Client: My target is a dehydrogenase from Brevibacterium, possibly just one domain of it. The site is a largely helical surface mixing charged, polar and hydrophobic side chains.

Target sequence: MGFAKFFQGLRKKEPQPDDLYGTGVWRQHRDRFNRAVDRFFVTTSRLHEEAHAGAKTNDPHVAAAEQLAALTHTLNQVAQQVDDCARTLHAHAPVNEQTIPAQVRTQVGTLPELMSRAATKVAEAAQAAAMVRAQVRTTSGGVAENSATVPGQVAGVSAAQRYVGDAARLVEECHAIAARIASSDTSK

Starting minibinder: DDDSVERRLSFLLRLVPYAAHRKRAGDDEAADELLAHIIHYYARVAARSGGSPEAREVRRSLFSLRR

Predicted complex (target, then binder):
């Protein structure tokens, strides 16, 4: 282990989340959303690995895993939008406490509720993915019959797709509100 | 088989940009946790197919992100 390699590890000086998003309500919504996305990604990654282990050609478990894996691309984009939204709000309508002041509430309208609902939708998508994963694990253990096949997995995949779509639409609405606030704020 | 390996590597390549985003946003702990999952999955795939162009691309992406 070289001395220079140790100092490379000490060079890291990245922006801190407190600086980007504050320490209050915008940060809390951003963090909650990101935790739900993280859960979906980890669950989907584990499912993807398990479905491919011992998989056959045209395996329906692999098909379900691939459909859920496709949602990670969408959620990556949505998560970037949430971070952008929270950063914009911190810059133009900062709140470094848990309660939103009345003048900020007037500016943002329903944005905090939209963000909270978006995080809930992603959490529900993660739960749907977890249910599909449980079905794959049960079948891979050799206990389940042929009935563990398509209907339950189709329902879980369809639910996750709907929940991710709902989250994307809610975040687009949050983005639009934040953009209006940014464009009307002369302090930017 | 080879198709399965390619799909697994392709999926891993799609996860890396999200981990990179979390790192640039200052969420080092979350990024490192996701990278640990990616690295573990990659290691099992690479034991079978580590010389493929896809496997090398994943390895390069992971290596650059950890820097």
């Amino acid at each position: 282990m070289g001395f220079a390699k140790f100092f490379q590890g000490l060079r890291k000086k990245e922006p801190q989340p407190d600086d980007l998003y504050g320490t209050g309500v915008w940060r809390q919504h951003r963090d909650r959303f990101n935790r739900a996305v993280d859960r979906f990604f980890v669950t989907t990654s584990r499912l993807h690995e398990e479905a491919h282990a011992g998989a056959k050609t045209n395996d329906p478990h692999v098909a379900a895993a691939e459909q859920l894996a496709a949602l990670t691309h969408t959620l990556n984009q949505v998560a970037q939008q949430v971070d952008d939204c929270a950063r914009t709000l911190h810059a133009h309508a900062p709140v470094n406490e848990q309660t939103i002041p009345a003048q900020v509430r007037t500016q943002v309208g329903t944005l905090p509720e939209l963000m909270s609902r978006a995080a809930t939708k992603v959490a529900e998508a993660a739960q749907a993915a977890a249910m599909v994963r449980a079905q794959v694990r049960t079948t891979s253990g050799g206990v389940a019959e042929n009935s563990a096949t398509v209907p339950g997995q189709v329902a879980g995949v369809s639910a996750a797709q709907r929940y991710v779509g709902d989250a994307a639409r809610l975040v687009e609405e949050c983005h639009a509100i934040a953009a209006r606030i940014a464009s009307s704020d002369t302090s930017k | 088989d080879d198709d399965s390996v390619e799909r697994r590597l392709s999926f891993l390549l799609r996860l890396v940009p999200y981990a990179a985003h979390r790192k640039r946003a200052g969420d080092d702990e979350a990024a490192d946790e996701l990278l640990a999952h990616i690295i573990h999955y990659y290691a099992r795939v690479a034991a079978r197919s580590g010389g493929s162009p896809e496997a090398r691309e994943v390895r390069r992406s992971l290596f650059s992100l950890r820097r």

Consultant: All structures and outcomes here are computed predictions, untested by experiment. The binder meets the site mainly through its first two helices. Each step makes swaps in the best binder so far, the reference, and is compared with it.

Client: How would you characterise the impact of p.Arg14Ala + p.Asp27Asn on the bound state?

Consultant: Its predicted stability is about the same, so the reference stays. Position 14 in helix 1 only grazes the target with either side chain. Neutral Asn27, in the binder's loop, gives up the salt bridge to target Arg30. The pose shifts, bringing binder Ala30 against target Asp38, which may partly compensate.

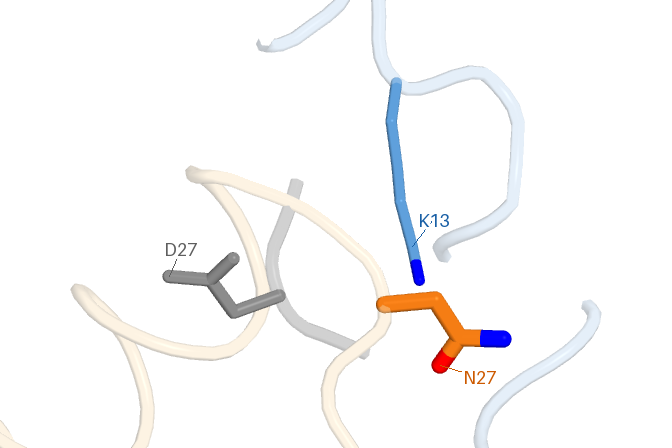
The p.Asp27Asn swap near target Lys13, with the old binder overlaid on the new pose, the old side chain gray, the new orange and target residues blue. Here and below, any dashes link polar atoms that lie close in one sampled model; the text follows the consensus of the predictions, so the two can differ.

Client: Could p.His21Lys + p.Arg22Leu weaken the interaction?

Consultant: Yes, it is predicted to weaken it greatly. In the reference's helix 1, His21 hydrogen-bonds to target Asp83, and Arg22 forms a salt bridge with target Asp38. Leucine cannot make that bridge, a plausible cost, but the variant has no reliable pose and neither swap can be singled out.

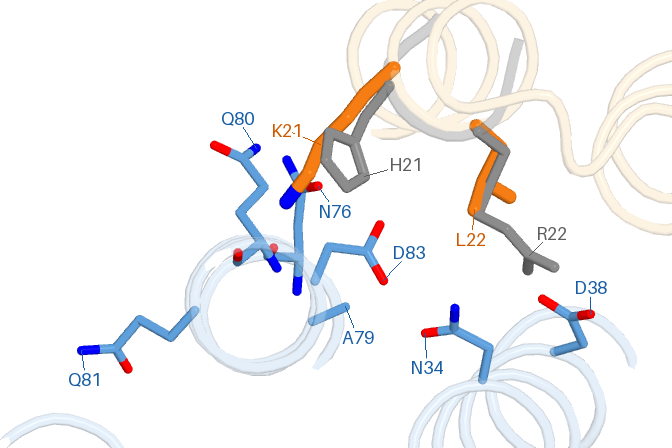
The p.His21Lys + p.Arg22Leu variant overlaid on the earlier pose, near target Asn34, Asp38, Gln80 and Asp83.

Client: Tell me whether p.Arg7Leu + p.Arg8Gln leaves binding better or worse.

Consultant: Better, by prediction, and this becomes the reference. Both helix 1 positions keep their neighbours: Leu7 lies against target His52 and Glu66, and Gln8 against target His48 and His52. Shorter, uncharged side chains may suit this histidine patch, though the unchanged contacts do not explain the gain.

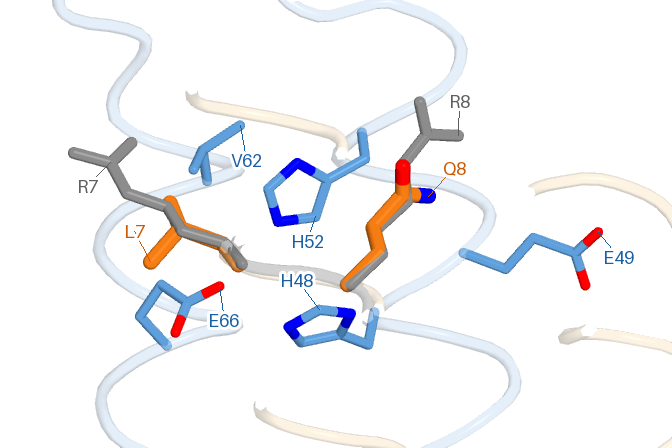
The p.Arg7Leu + p.Arg8Gln swaps beside target His48, His52 and Glu66.

Client: Does p.Gln8Met + p.Arg22Lys retain, exceed or fall short of the reference's binding?

Consultant: It falls far short in the prediction. Methionine removes the amide beside target His48 and His52. Lysine keeps the charge that pairs with target Asp38 but lacks arginine's broad hydrogen-bonding group. Either could matter, and there is no trustworthy pose to inspect.

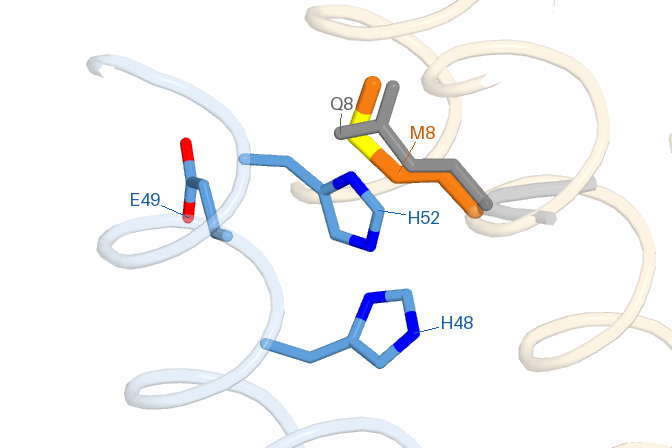
The p.Gln8Met swap with target His48, Glu49 and His52.

Client: Is it true that p.Arg14Glu + p.His21Arg + p.Leu34Met would leave binding unaffected?

Consultant: No, predicted binding rises, and all three swaps carry forward. Arg21 forms a salt bridge with target Asp83, where histidine made a hydrogen bond, and also hydrogen-bonds to target Asn76. Glu14 settles against target Thr72, and Met34 in helix 2 against target Phe41, where their predecessors in the reference made only glancing contacts. Arginine's reach and charge look useful, but the credit belongs to the set.

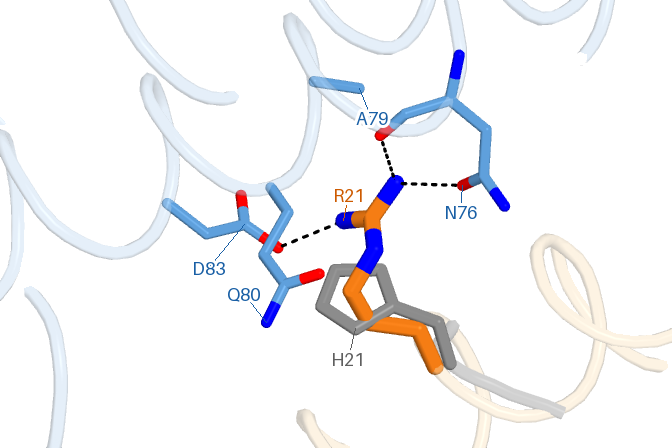
The p.His21Arg swap among target Asn76, Ala79, Gln80 and Asp83.

Client: Does the p.Lys23Arg + p.Gly26Met + p.Arg44Ile variant lose affinity?

Consultant: Yes, computed affinity drops. Isoleucine cannot keep the salt bridge from Arg44 in helix 2 to target Glu49, while Arg23 and Met26, around the end of helix 1, find no steady partner. Binder Asp27 also loses its bridge to target Arg30. The missing charge pairs may account for the drop.

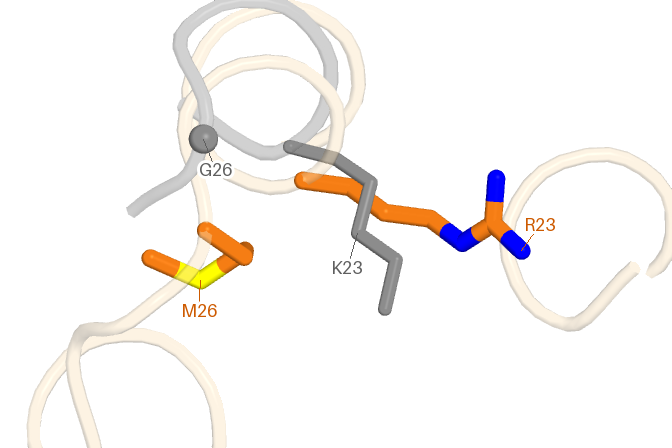
The p.Gly26Met + p.Lys23Arg swaps, with the old binder overlaid on the new pose and no target residue near enough to draw.

Client: What does p.Phe11Tyr + p.His37Tyr + p.Tyr41Asp do to the bound state?

Consultant: It is predicted to destabilise it severely. In the reference, Phe11 nestles among target Thr44, Ser45, His48 and Ala69, where an added hydroxyl may fit poorly. On helix 2, His37 hydrogen-bonds to target Ser45, and Tyr41 to target His48 and the Glu49 backbone. Aspartate there could repel Glu49, but without a dependable pose these are guesses.

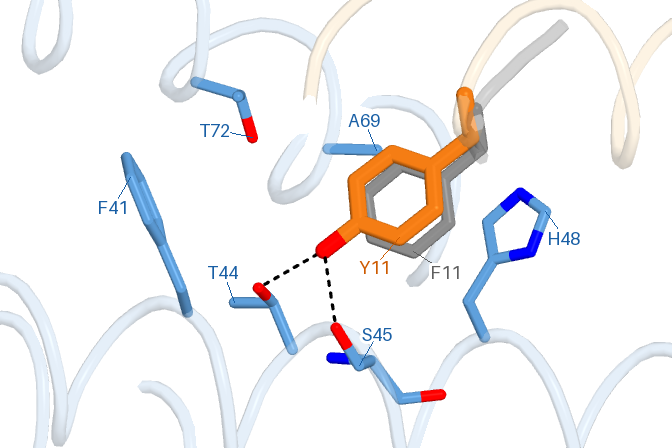
The p.Phe11Tyr swap with target Thr44, Ser45, His48 and Ala69.

Client: Could p.Leu7Glu + p.Leu15Tyr + p.Asp27Tyr weaken the interaction?

Consultant: Yes, modelled binding is much weaker. Glu7 puts a negative charge beside target Glu66, and Tyr27 gives up the bridge to target Arg30. Tyr15 keeps leucine's contact with target Phe41 and also reaches Ser45 and Thr72, possibly crowding them. Repulsion or bulk seems the likelier cause, since an earlier step lost that bridge without clear cost.

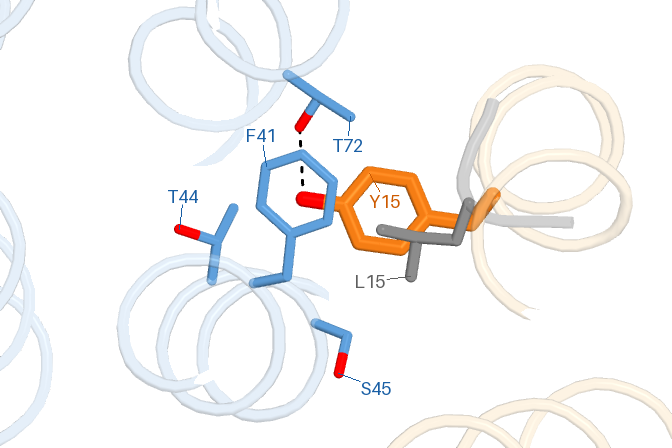
The p.Leu15Tyr swap beside target Phe41, Thr44, Ser45 and Thr72.

Client: Is binding better or worse with p.Leu7Ile + p.Phe11Leu + p.Arg22Lys?

Consultant: Far worse, as predicted. Ile7 loses target His52, Leu11 loses target Thr44 and Ala69 while gaining Thr72, and Lys22 keeps the bridge to target Asp38 but leaves Asn34. These conservative swaps together suggest that shape matters as well as charge and hydrophobicity.

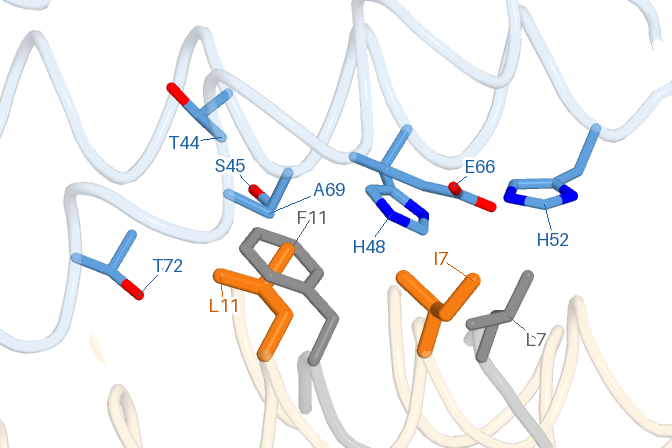
The p.Phe11Leu + p.Leu7Ile swaps with target Thr44, His48, His52, Glu66 and Ala69.

Client: Determine whether p.Ala25Lys + p.Ala30Asp + p.Met34Asp retains, exceeds or falls short of the reference's binding.

Consultant: It is expected to fall far short. The pose shifts, with new salt bridges from Lys25 in helix 1 to target Asp83 and from Asp34 to target Arg46. However, Lys25 sits near positively charged target Arg30, methionine's contact with target Phe41 disappears, and Asp30 in helix 2 has no steady partner. The new bridges apparently cannot offset the disruption.

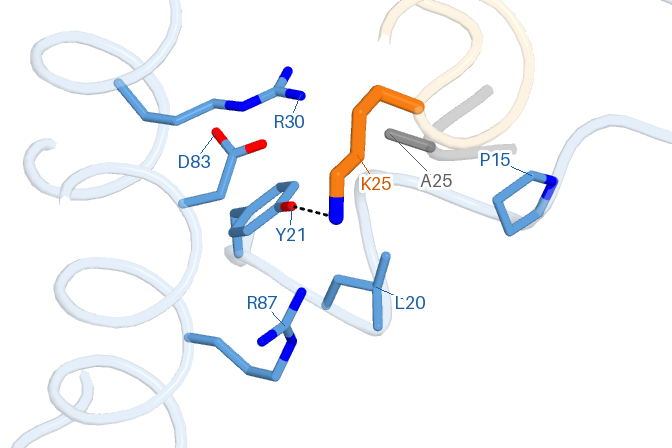
The p.Ala25Lys swap near target Tyr21, Arg30, Asp83 and Arg87.

Client: Would p.Pro17Lys + p.Asp28Tyr + p.Leu62Ile leave binding unaffected?

Consultant: No, predicted binding rises, making this the reference. The contacts explain little: Lys17 skims target Asn76 as proline did, Tyr28 brushes target Gln16, and position 62 in helix 3 has no lasting contact either way. Removing proline may steady helix 1, and replacing Asp28 in helix 2 may relieve repulsion from the target's Glu14.

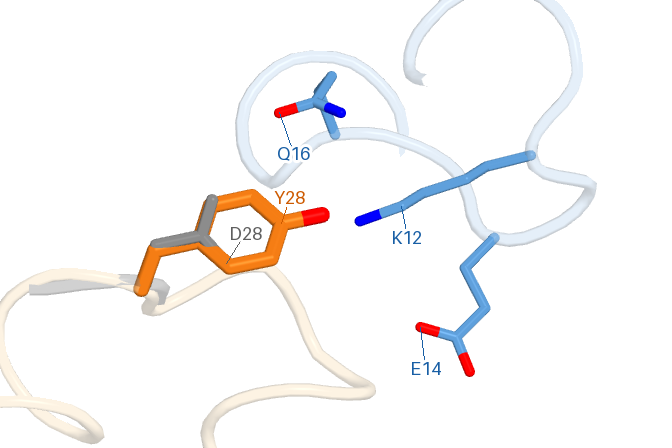
The p.Asp28Tyr swap near target Lys12, Glu14 and Gln16.

Client: Does the p.Gln8Asn + p.Arg21Thr variant lose affinity?

Consultant: Yes, the predicted loss is large. Asn8 hydrogen-bonds to target His48 but loses His52, which also slips away from binder Ser4 and Leu7. Thr21 loses arginine's bonds to target Asn76 and Asp83. Shorter side chains seem to loosen both ends of helix 1.

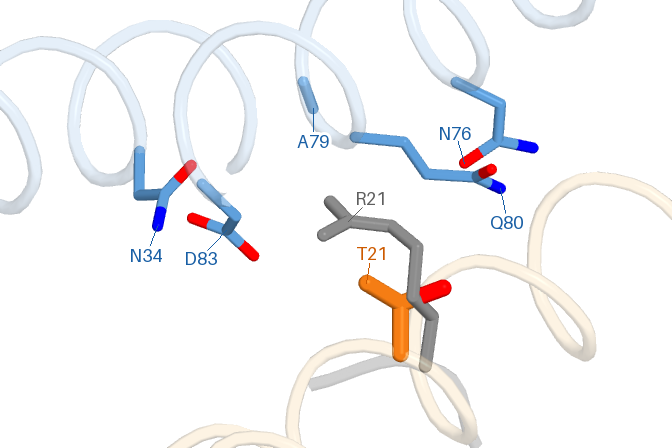
The p.Arg21Thr swap with target Asn76, Ala79, Gln80 and Asp83.

Client: How would you characterise the bound state after p.Phe11Asn + p.Tyr18Phe + p.Arg21Ser?

Consultant: Greatly destabilised in the prediction. No credible pose emerges, so I can only reason from the reference. Asn11 removes a well-surrounded aromatic ring, Phe18 in helix 1 lacks the hydroxyl for bonding to target Asp38, and Ser21 cannot form a salt bridge with target Asp83.

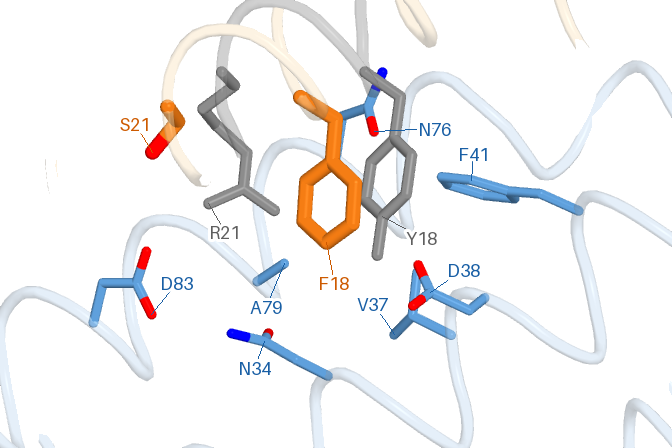
The p.Tyr18Phe + p.Arg21Ser swaps with target Asp38, Phe41, Asn76 and Asp83.

Client: Could p.Tyr18Trp + p.Arg24Ala + p.Ala25Thr weaken the interaction?

Consultant: Unlikely; computed binding stays similar, and the reference stands. Trp18 preserves tyrosine's hydrogen bond to target Asp38 and its contacts with Val37, Phe41 and Asn76, adding Asn34 and Ala79. Binder Ala24 hardly reaches the target. Thr25 gains a hydrogen bond to target Arg30 while Arg21 loses its bond to target Asn76, so the changes may cancel.

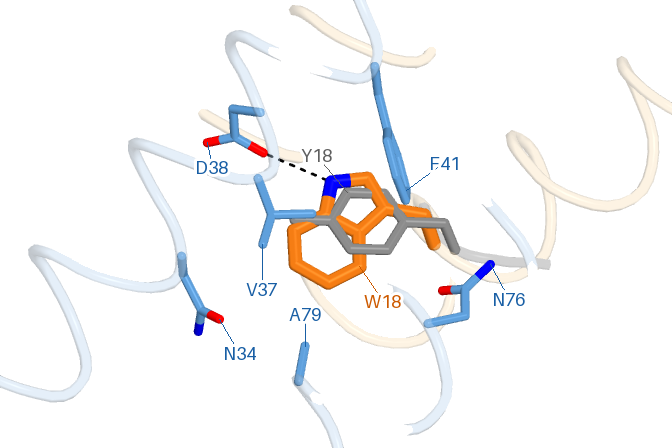
The p.Tyr18Trp swap among target Asn34, Val37, Asp38, Phe41 and Ala79.

Client: Tell me whether p.Tyr18Trp + p.Ala31Ser + p.His37Leu binds better or worse.

Consultant: Neither; predicted binding is about equal, so these swaps are not kept. Trp18 again spreads further than tyrosine while bonding to target Asp38. In helix 2, Ser31 stays clear of the target, and Leu37 keeps histidine's contact with target Val42 and adds Ser45. Extra contact need not bring an advantage.

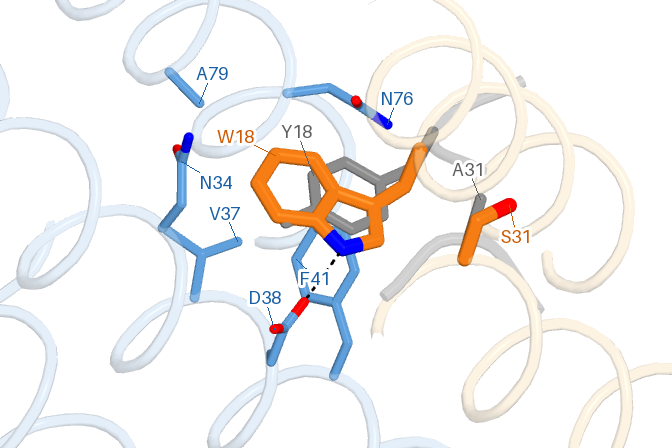
The p.Tyr18Trp + p.Ala31Ser swaps, with target Val37, Asp38, Phe41 and Asn76.

Client: Which design comes out best overall?

Consultant: The one carrying p.Arg7Leu + p.Arg8Gln + p.Arg14Glu + p.Pro17Lys + p.His21Arg + p.Asp28Tyr + p.Leu34Met + p.Leu62Ile. It is predicted to bind far better than the start, with a confidently modelled interface.

Final sequence: DDDSVELQLSFLLELVKYAARRKRAGDYEAADEMLAHIIHYYARVAARSGGSPEAREVRRSIFSLRR

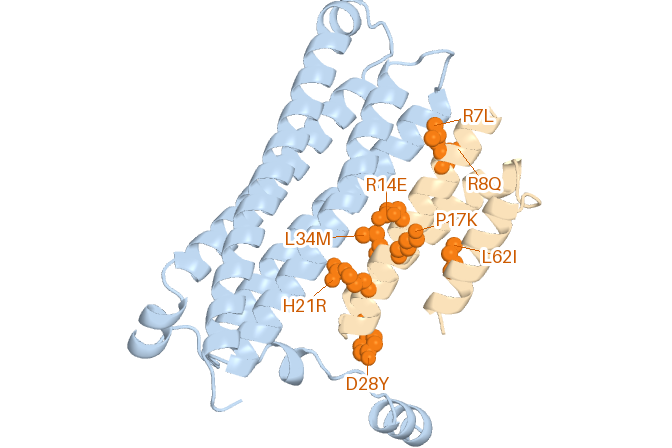
The whole final complex, with the target pale blue, the binder pale orange and side chains that differ from the start as orange spheres.

Client: What does this target want from a binder?

Consultant: Every step combines swaps, so single-position preferences are inferences. Along helix 1, the predictions favor Leu7 and Gln8 by target His52, Phe11 among target Thr44, His48 and Ala69, and Leu15 against target Phe41. Position 18 suits an aromatic that can hydrogen-bond to target Asp38, either tyrosine or tryptophan. Arginines at 21 and 22 pair with target Asp83 and Asp38.

On helix 2, they favor Met34 against target Phe41, Tyr41 on target His48 and Glu49, and Arg44 paired with that glutamate, while position 37 accepts histidine or leucine. They disfavor designs that put acids at binder positions 7, 34 or 41, replace Phe11, or shorten the interface arginines, even when the charge is kept.